Substitutions in a nanobody designed against UreD

The target was the urease accessory protein UreD from Streptomyces, possibly a single domain of it.

Target sequence: MNTLPTHEPEEPLVEFDPVAGAVTVSGDGLPRVELRRTGGEPDAHTPVGTRAGDRLTLTVDGEPAVLTVAKGRITRRSYRVDAVLGGVRHRLVPDSLTGSRLLRDGRRLGTLQCDGDGRVDADWHEDAKVLPLDVSLGYALAAAFGTGAQPMWVTAMEMGAELLN

Starting nanobody, numbered sequentially along the chain: QVQLVETGGGLVQPGGSLKLSCAASGSISRILSMGWYRQAPGKQRELVATMSGRYPYYSEDSVKGRFTISRDNAKNTVYLQMNSLKPEDTAVYYCNARIRRDGYYNYWGQGTQVTVSS

Modelled complex:
């Protein structure tokens, strides 16, 4: 087999192993982002298997970033995820049933969609100045945690089913 | 429950080929992805390849170009064509199906042995 790199623009590469709880995002001109689950039993509600921030590590080109992961209850805000590196905060938070908006220091960059299979679609705001880190980090967060408000609906229905029993 | 039935393992010489097959049956309302993991003695189970919808993903560059994952959605069956096999490919290969229902559920086959030796 003889496959040489092409010169065409490429999508970020998302490598997702949900069993190991590992997400890697890379690509030409993109910083390499690695997010990994450490310890504990995985749950069935999060693509990477947990929303416990202390059981997750996140690095960007080997430099640790600080994750803050909301608990995932019945509000959109409860599904937000923040990543801080070098004083810059990236936030991913549900914006529709299936999509989440990505912000850098409060400025909206675009909308990301991922159904938990490692495939991320991005719709960048036309006026946003999207940086390579925004792409890599946004894709990693979207793949690891999924996007959209659908988990709120599932959680609410589970709570309702328990009360009926 | 989901059941996975694997076929296609065996003993092969270096440079040879094998094709693994895995069919899913049971309560399969929505399969998010199907794929193959492998485990060599003394090592952790590792991802080989997965197919999410129409998009294949391969875990290592050394697997890329030698292995091809494909899926027949009508039969809920995933295949792994393994060419140019090397001794380091020797492992038990496990089929995995990931189902999206009210959460993410992983189902596993019993595994099939692939042995590459002279």
């Amino acid at each position: 087999m003889n496959t040489l790199p092409t010169h065409e623009p490429e999508e970020p590469l998302v490598e997702f192993d949900p069993v190991a709880g590992a997400v890697t995002v890379s690509g030409d001109g993109l910083p390499r982002v690695e997010l990994r689950r450490t310890g504990g039993e995985p749950d069935a509600h999060t693509p990477v298997g947990t929303r416990a921030g202390d059981r997750l590590t996140l690095t960007v080109d080997g430099e640790p970033a600080v994750l803050t992961v909301a608990k995932g209850r019945i509000t959109r805000r409860s599904y937000r995820v923040d990543a801080v590196l070098g004083g810059v905060r990236h936030r991913l938070v549900p914006d529709s049933l299936t999509g989440s908006r990505l912000l850098r220091d409060g400025r909206r960059l675009g909308t990301l969609q991922c159904d938990g299979d490692g495939r991320v679609d991005a719709d960048w705001h036309e006026d946003a100045k999207v940086l390579p880190l925004d792409v890599s980090l946004g894709y990693a967060l979207a793949a690891a945690f999924g996007t959209g408000a659908q988990p709120m609906w599932v959680t609410a229905m589970e709570m309702g089913a328990e009360l009926l029993n | 429950q989901v059941q996975l039935v694997e076929t296609g393992g065996g003993l092969v010489q270096p440079g040879g080929s094998l094709k693994l097959s895995c069919a899913a049956s049971g309560s399969i309302s929505r399969i998010l992805s199907m794929g193959w993991y492998r485990q060599a003695p003394g090592k952790q189970r590792e991802l080989v390849a997965t197919m999410s919808g129409r998009y294949p993903y391969y875990s290592e560059d050394s697997v890329k170009g030698r292995f091809t994952i494909s899926r027949d959605n009508a039969k809920n069956t995933v295949y792994l064509q393994m060419n140019s096999l090397k001794p380091e490919d020797t492992a038990v290969y496990y089929c995995n199906a990931r189902i999206r229902r009210d959460g993410y559920y992983n189902y596993w086959g019993q595994g099939t042995q692939v042995t590459v030796s002279s």

All structures and outcomes here were computed rather than measured, and real binding may differ.

Round 1 made the substitutions Y57F/D102N/Y104D in the nanobody. Y57 in CDR2 rested on target E15. In CDR3, D102 sat near the like-charged target E158, while Y104 lay against target H45, T46, P47 and G116 and shared a backbone hydrogen bond with target A44. The predicted effect was strongly negative, and the starting design remained the incumbent. No reliable binding pose emerged. Trading a well-packed ring for a small charged group is a plausible cause, though the substitutions were not separated.

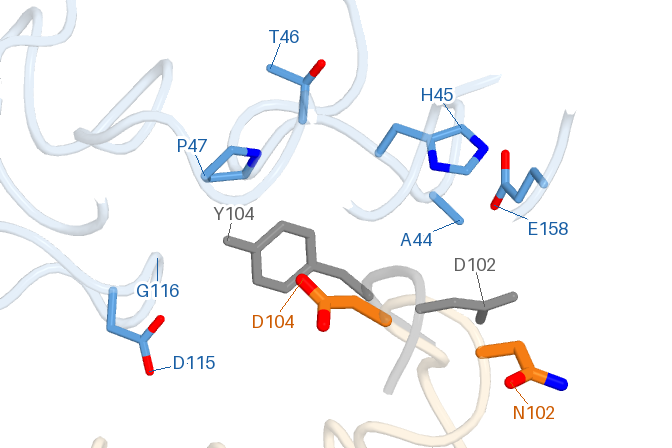
Y104D and D102N on the earlier pose near target A44 to P47 and E158, with old side chains gray, new ones orange and target residues blue. Each close-up shows one of several predicted models, with close polar atoms joined by dashes; the text follows the consensus of the predictions, so the two can differ.

Round 2 tried L32I/Y104N, changing the same tyrosine along with L32 in CDR1, which touched target D117. The pair was predicted to destabilize the complex greatly, leaving the nanobody's placement uncertain. Asparagine is neutral, but it probably could not cover the target loop as a ring did.

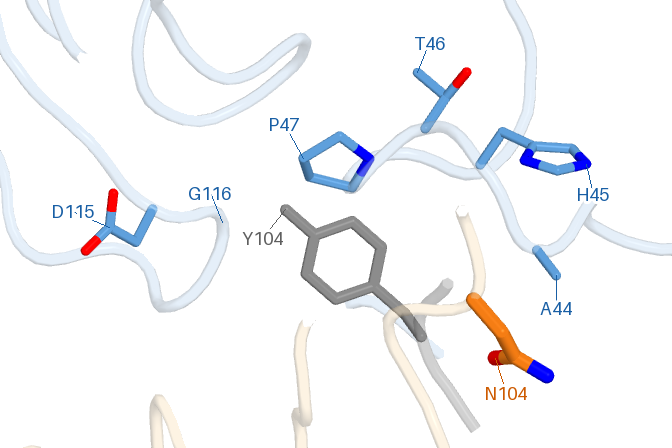
Y104N beside target A44 to P47, D115 and G116.

Round 3 brought R98F/Y104F, both in CDR3. R98 had leaned on target P18 and hydrogen-bonded to the backbone of target P47, in the loop that Y104 covered. The predicted effect was positive, and this variant became the incumbent.

F98 packed against target F16, P18 and P47, while F104 kept the backbone hydrogen bond and lay along target A44 to P47. The pose shifted: L32 gained target G116, Y55 lost its hydrogen bond and packing with target R119, and R100 lost its salt bridge to target D115. Aromatic rings sit well against prolines, so better nonpolar packing may have outweighed those losses, although the credit belongs to the pair.

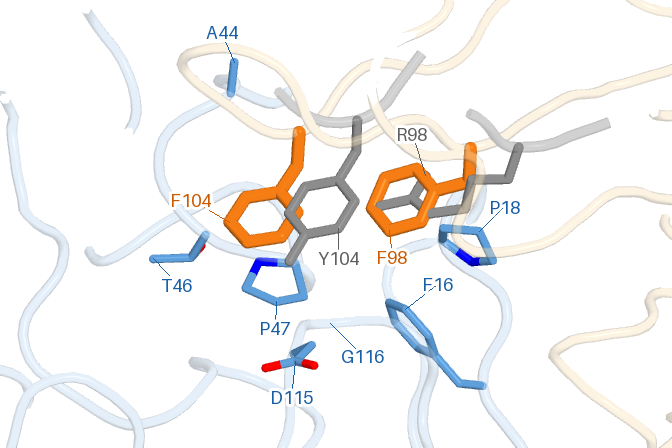
R98F and Y104F among target F16, P18, A44, T46 and P47.

Round 4 tested S33K, at a CDR1 serine that only grazed target P18. The predicted effect was neutral, so the incumbent stayed. The lysine reached target F16, P18 and D117, Y55 regained contact with target R119, and Y57 hydrogen-bonded to target E15. The cost of confining a flexible, charged side chain may have offset these gains.

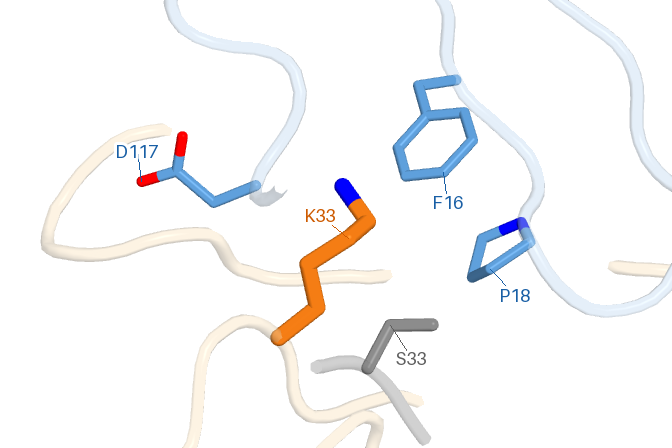
S33K with target F16, P18 and D117.

Round 5 combined S52L/Y57F/R101S. In CDR2, S52 touched target D117 and hydrogen-bonded to its backbone, and Y57 lay on target E15 and F16. R101 in CDR3 formed a salt bridge with target E162. The set was predicted to stabilize the complex and was carried forward. L52 and F57 both packed against target E15 and F16, while S101 made no lasting contact. Nonpolar cover for this target strand may have been worth more than the lost polar bonds, but no substitution was isolated.

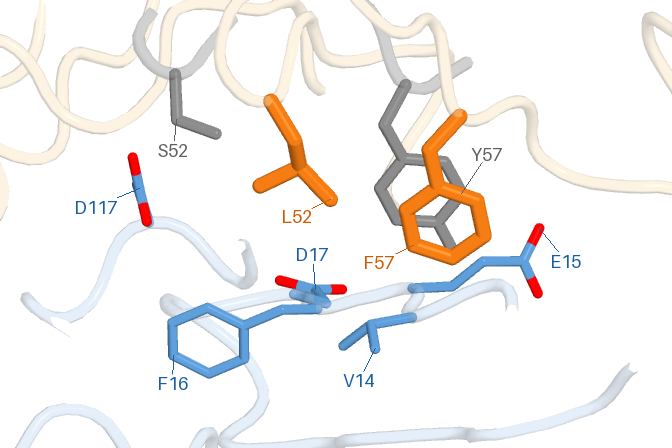
S52L and Y57F near target V14 to D17 and D117.

Round 6 introduced L32H/G103I. L32 sat against target G116 and D117, and G103 in CDR3 brushed target A44. The predicted effect was large and negative, with no dependable pose. A polar ring may have been a poor replacement for leucine, or CDR3 may have needed glycine's backbone freedom.

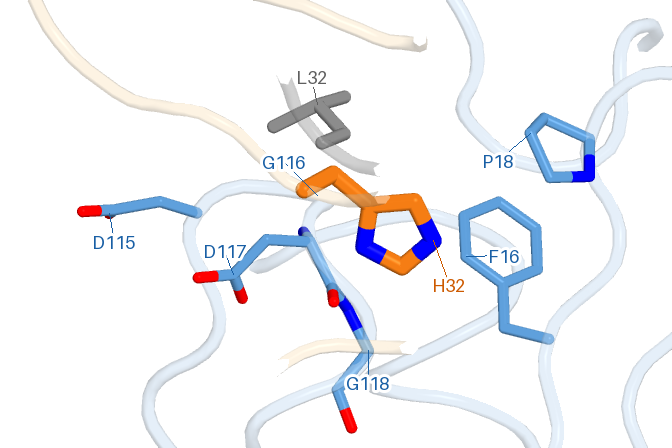
L32H near target F16, P18 and D115 to G118.

Round 7 made the single substitution R54N in CDR2, where the arginine lay close to target R119, another positive charge. It was predicted to stabilize the complex and joined the incumbent. N54 had no persistent contact with the target, so the gain probably came from removing repulsion. A residue can evidently improve a design without forming a bond of its own.

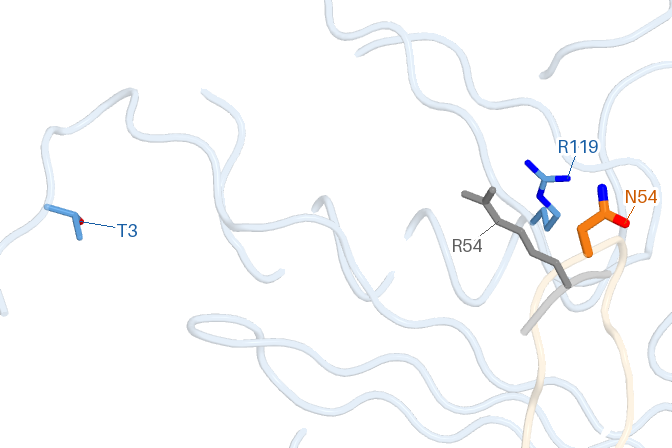
R54N with target T3 and R119.

Round 8 tried L32F/S33Y/F57Y. L32 touched target G116 and D117, S33 skimmed target P18, and F57 covered target E15 and F16. Together they were predicted to destabilize the complex severely, and the nanobody could not be placed reliably. Adjacent bulky rings in CDR1 may have crowded the interface, though the restored hydroxyl at position 57 could also have mattered.

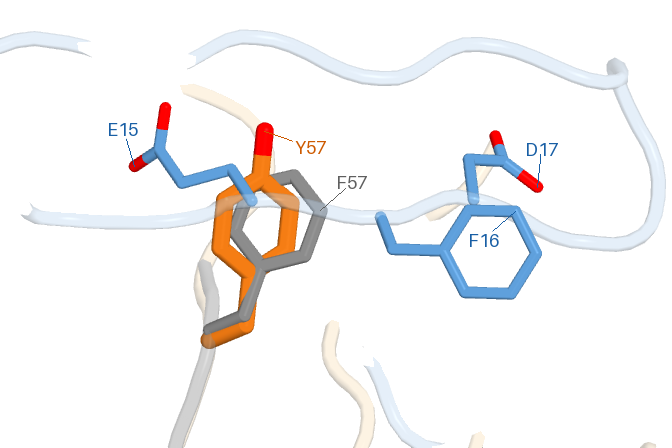
F57Y on the earlier pose beside target E15, F16 and D17.

In round 9, R30P/Y55H/Y105R altered every CDR. R30 formed a salt bridge with target D115, Y55 leaned on target R119, and Y105 rested on target A44. A strongly negative effect was predicted, and no clear pose remained. Proline cannot supply a salt bridge and restricts the backbone, but losing either tyrosine might have hurt as well.

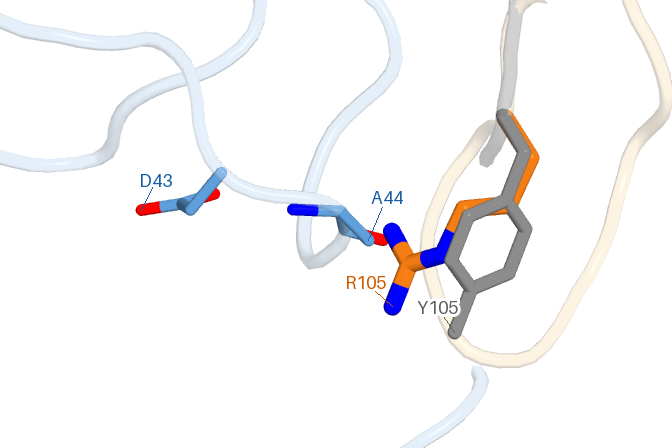
Y105R on the earlier pose beside target D43 and A44.

Round 10 put Y55V/F57G into CDR2, replacing the rings that lay on target R119 and on target E15 and F16, respectively. This was predicted to destabilize the complex greatly. V55 made no stable contact, and G57 only grazed target D17. The nanobody shifted, with its framework Y37 leaving target D17 to hydrogen-bond with target R37 and the backbone of target V19. One or both rings had probably helped hold it in position.

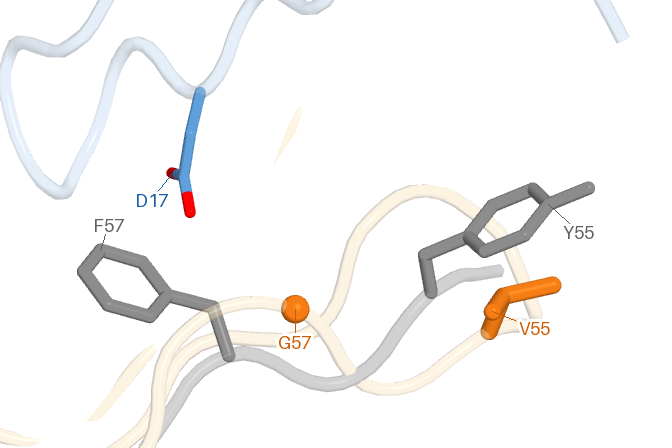
F57G and Y55V near target D17, with the old nanobody laid onto the new pose.

Round 11 tested F104L, at the ring lying along target A44 to P47. The predicted effect was sharply negative, and the binding pose became uncertain. Since leucine is also nonpolar, the result suggests that this loop needed a broad, flat side chain as well as a hydrophobic one.

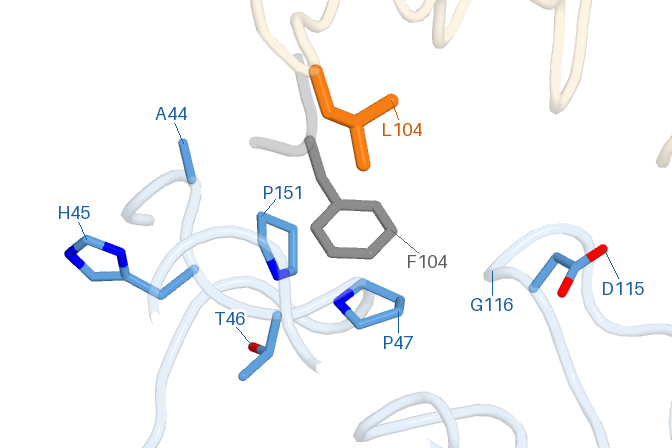
F104L on the earlier pose near target A44 to P47 and P151.

Round 12 applied F98R/F104Y, restoring the starting residues where F98 met target F16, P18 and P47 and F104 met target A44 to P47. The reversal was predicted to destabilize the complex heavily and gave no trustworthy pose. This agreed with round 3 in favoring the phenylalanines, again without separating their contributions.

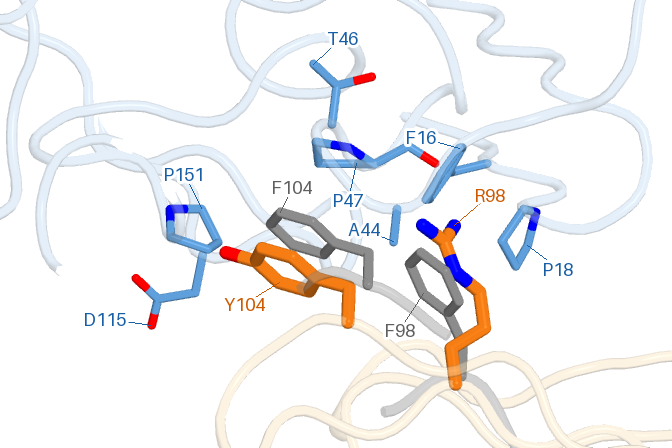
F98R and F104Y on the earlier pose near target F16, P18, A44 and P47.

Round 13 combined R30Y/S33N/N106E. R30 paired with target D115, S33 lightly touched target P18, and N106 in CDR3 brushed target P18 and V19. The predicted effect was strongly negative, with no settled placement. Removing a positive charge and adding a negative one may have suited this acidic surface poorly.

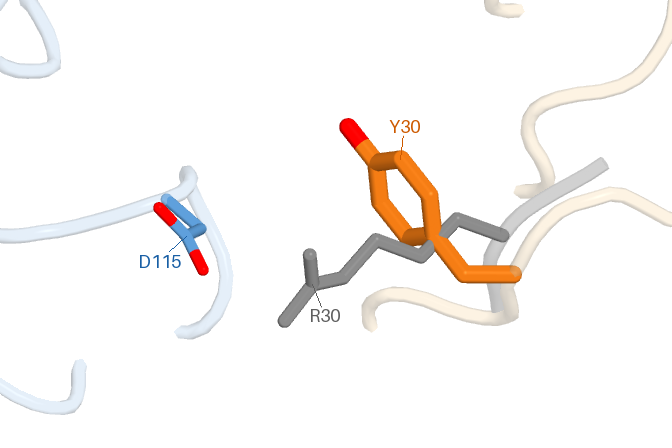
R30Y on the earlier pose beside target D115.

Round 14 returned to the ring covering target A44 to P47 with F104V. The substitution was predicted to destabilize the complex greatly, and no convincing pose was found. Valine is shorter than leucine and likewise lacks a flat face, so it probably could not span the loop.

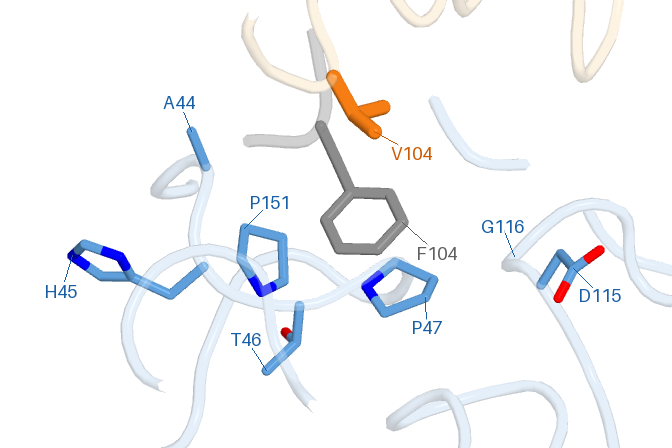
F104V on the earlier pose near target A44 to P47 and P151.

Round 15 made R100M/G103W in CDR3. R100 hydrogen-bonded to the backbone of target D115, and G103 just reached target A44. A large negative effect was predicted, and the pose was unresolved. Methionine lacks arginine's side-chain hydrogen bond donors, and tryptophan may not have fitted in glycine's place. As in round 6, the glycine's role was not isolated.

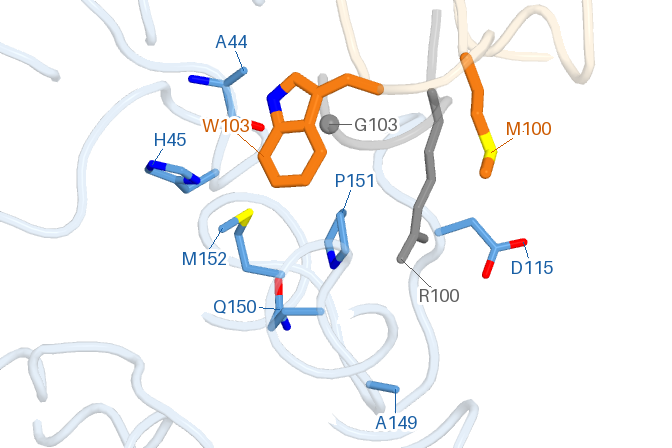
G103W and R100M on the earlier pose near target A44, H45, D115 and A149 to M152.

Round 16 tried L32I/G53S. L32 packed against target G116 and D117, and G53 in CDR2 made glancing contact with that aspartate. The pair was predicted to destabilize the complex strongly. I32 kept leucine's partners, and S53 grazed target D117 and R119. Elsewhere, R30 and L52 gained contacts with target D117, framework L47 lost target D17, and F57 exchanged target F16 for V14. These mixed changes do not readily explain so large a loss.

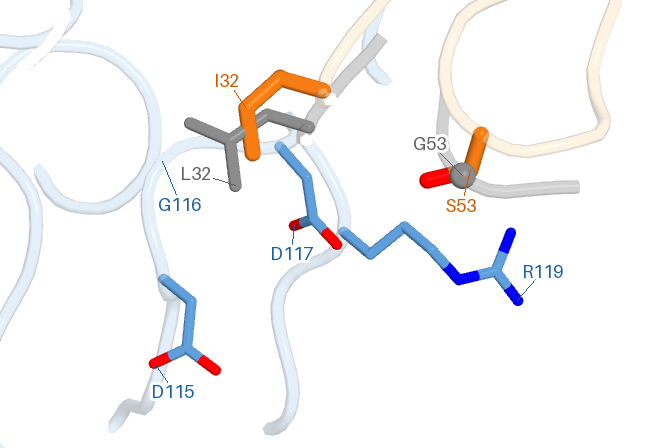
L32I and G53S beside target D115, G116, D117 and R119.

Round 17 tested F98Y, adding a hydroxyl to the ring nestled among target F16, P18 and P47. The predicted effect was strongly negative, and no reliable pose remained. This nonpolar patch may have offered the hydroxyl neither room nor a suitably placed hydrogen bond partner.

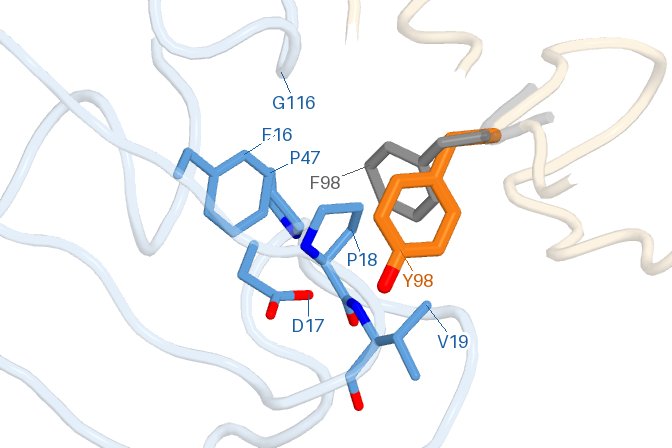
F98Y on the earlier pose near target F16 to V19, P47 and G116.

Round 18 made L32G, at the leucine resting on target G116 and D117. It was predicted to destabilize the complex severely, leaving the nanobody's position in doubt. Glycine presumably gave up that packing and may also have loosened CDR1.

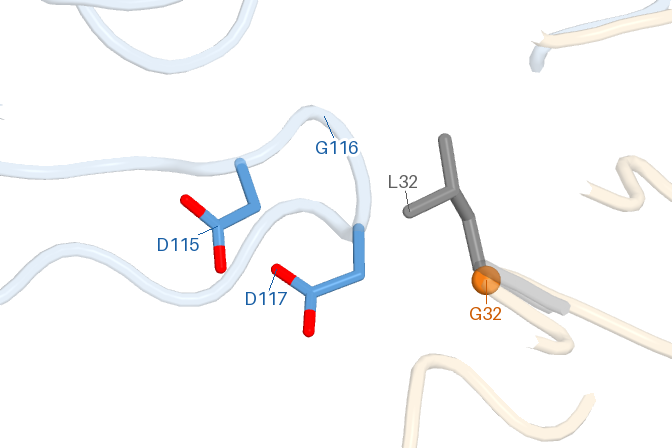
L32G on the earlier pose beside target D115, G116 and D117.

The best design was therefore the incumbent from round 7, carrying S52L/R54N/Y57F/R98F/R101S/Y104F. It was predicted to form a far more stable complex than the starting nanobody, with a confidently modelled interface.

Final sequence: QVQLVETGGGLVQPGGSLKLSCAASGSISRILSMGWYRQAPGKQRELVATMLGNYPFYSEDSVKGRFTISRDNAKNTVYLQMNSLKPEDTAVYYCNAFIRSDGFYNYWGQGTQVTVSS

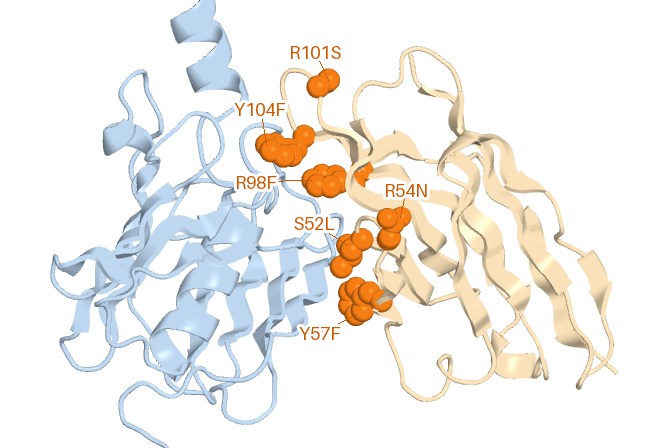
The whole final complex, with the target pale blue, the nanobody pale orange and the side chains that differ from the start as orange spheres.

Against this target, the predictions favor a binder with well-fitted nonpolar side chains. The clearest cases are phenylalanine at 98, against target F16, P18 and P47, and phenylalanine at 104, along target A44 to P47. Leucine at 32 suits target G116 and D117, and every variant that replaced it fared much worse. L52 and F57 cover target E15 and F16, though their support comes from combined substitutions.

Around this core, the favored design keeps R30 and R100 for polar bonds to target D115, Y55 on target R119 and Y105 on target A44. The nanobody's framework takes part too, with Y37 hydrogen-bonding to target D17, L47 packing on the same residue and W108 on target V19. Position 54 did better as a neutral asparagine than as an arginine facing target R119.

The predictions argue against smaller aliphatic residues at 104, a hydroxyl on the ring at 98 and glycine at 32. With less certainty, because other substitutions came along, they also discourage enlarging G53 or G103, removing the CDR2 rings and giving up the arginines near target D115.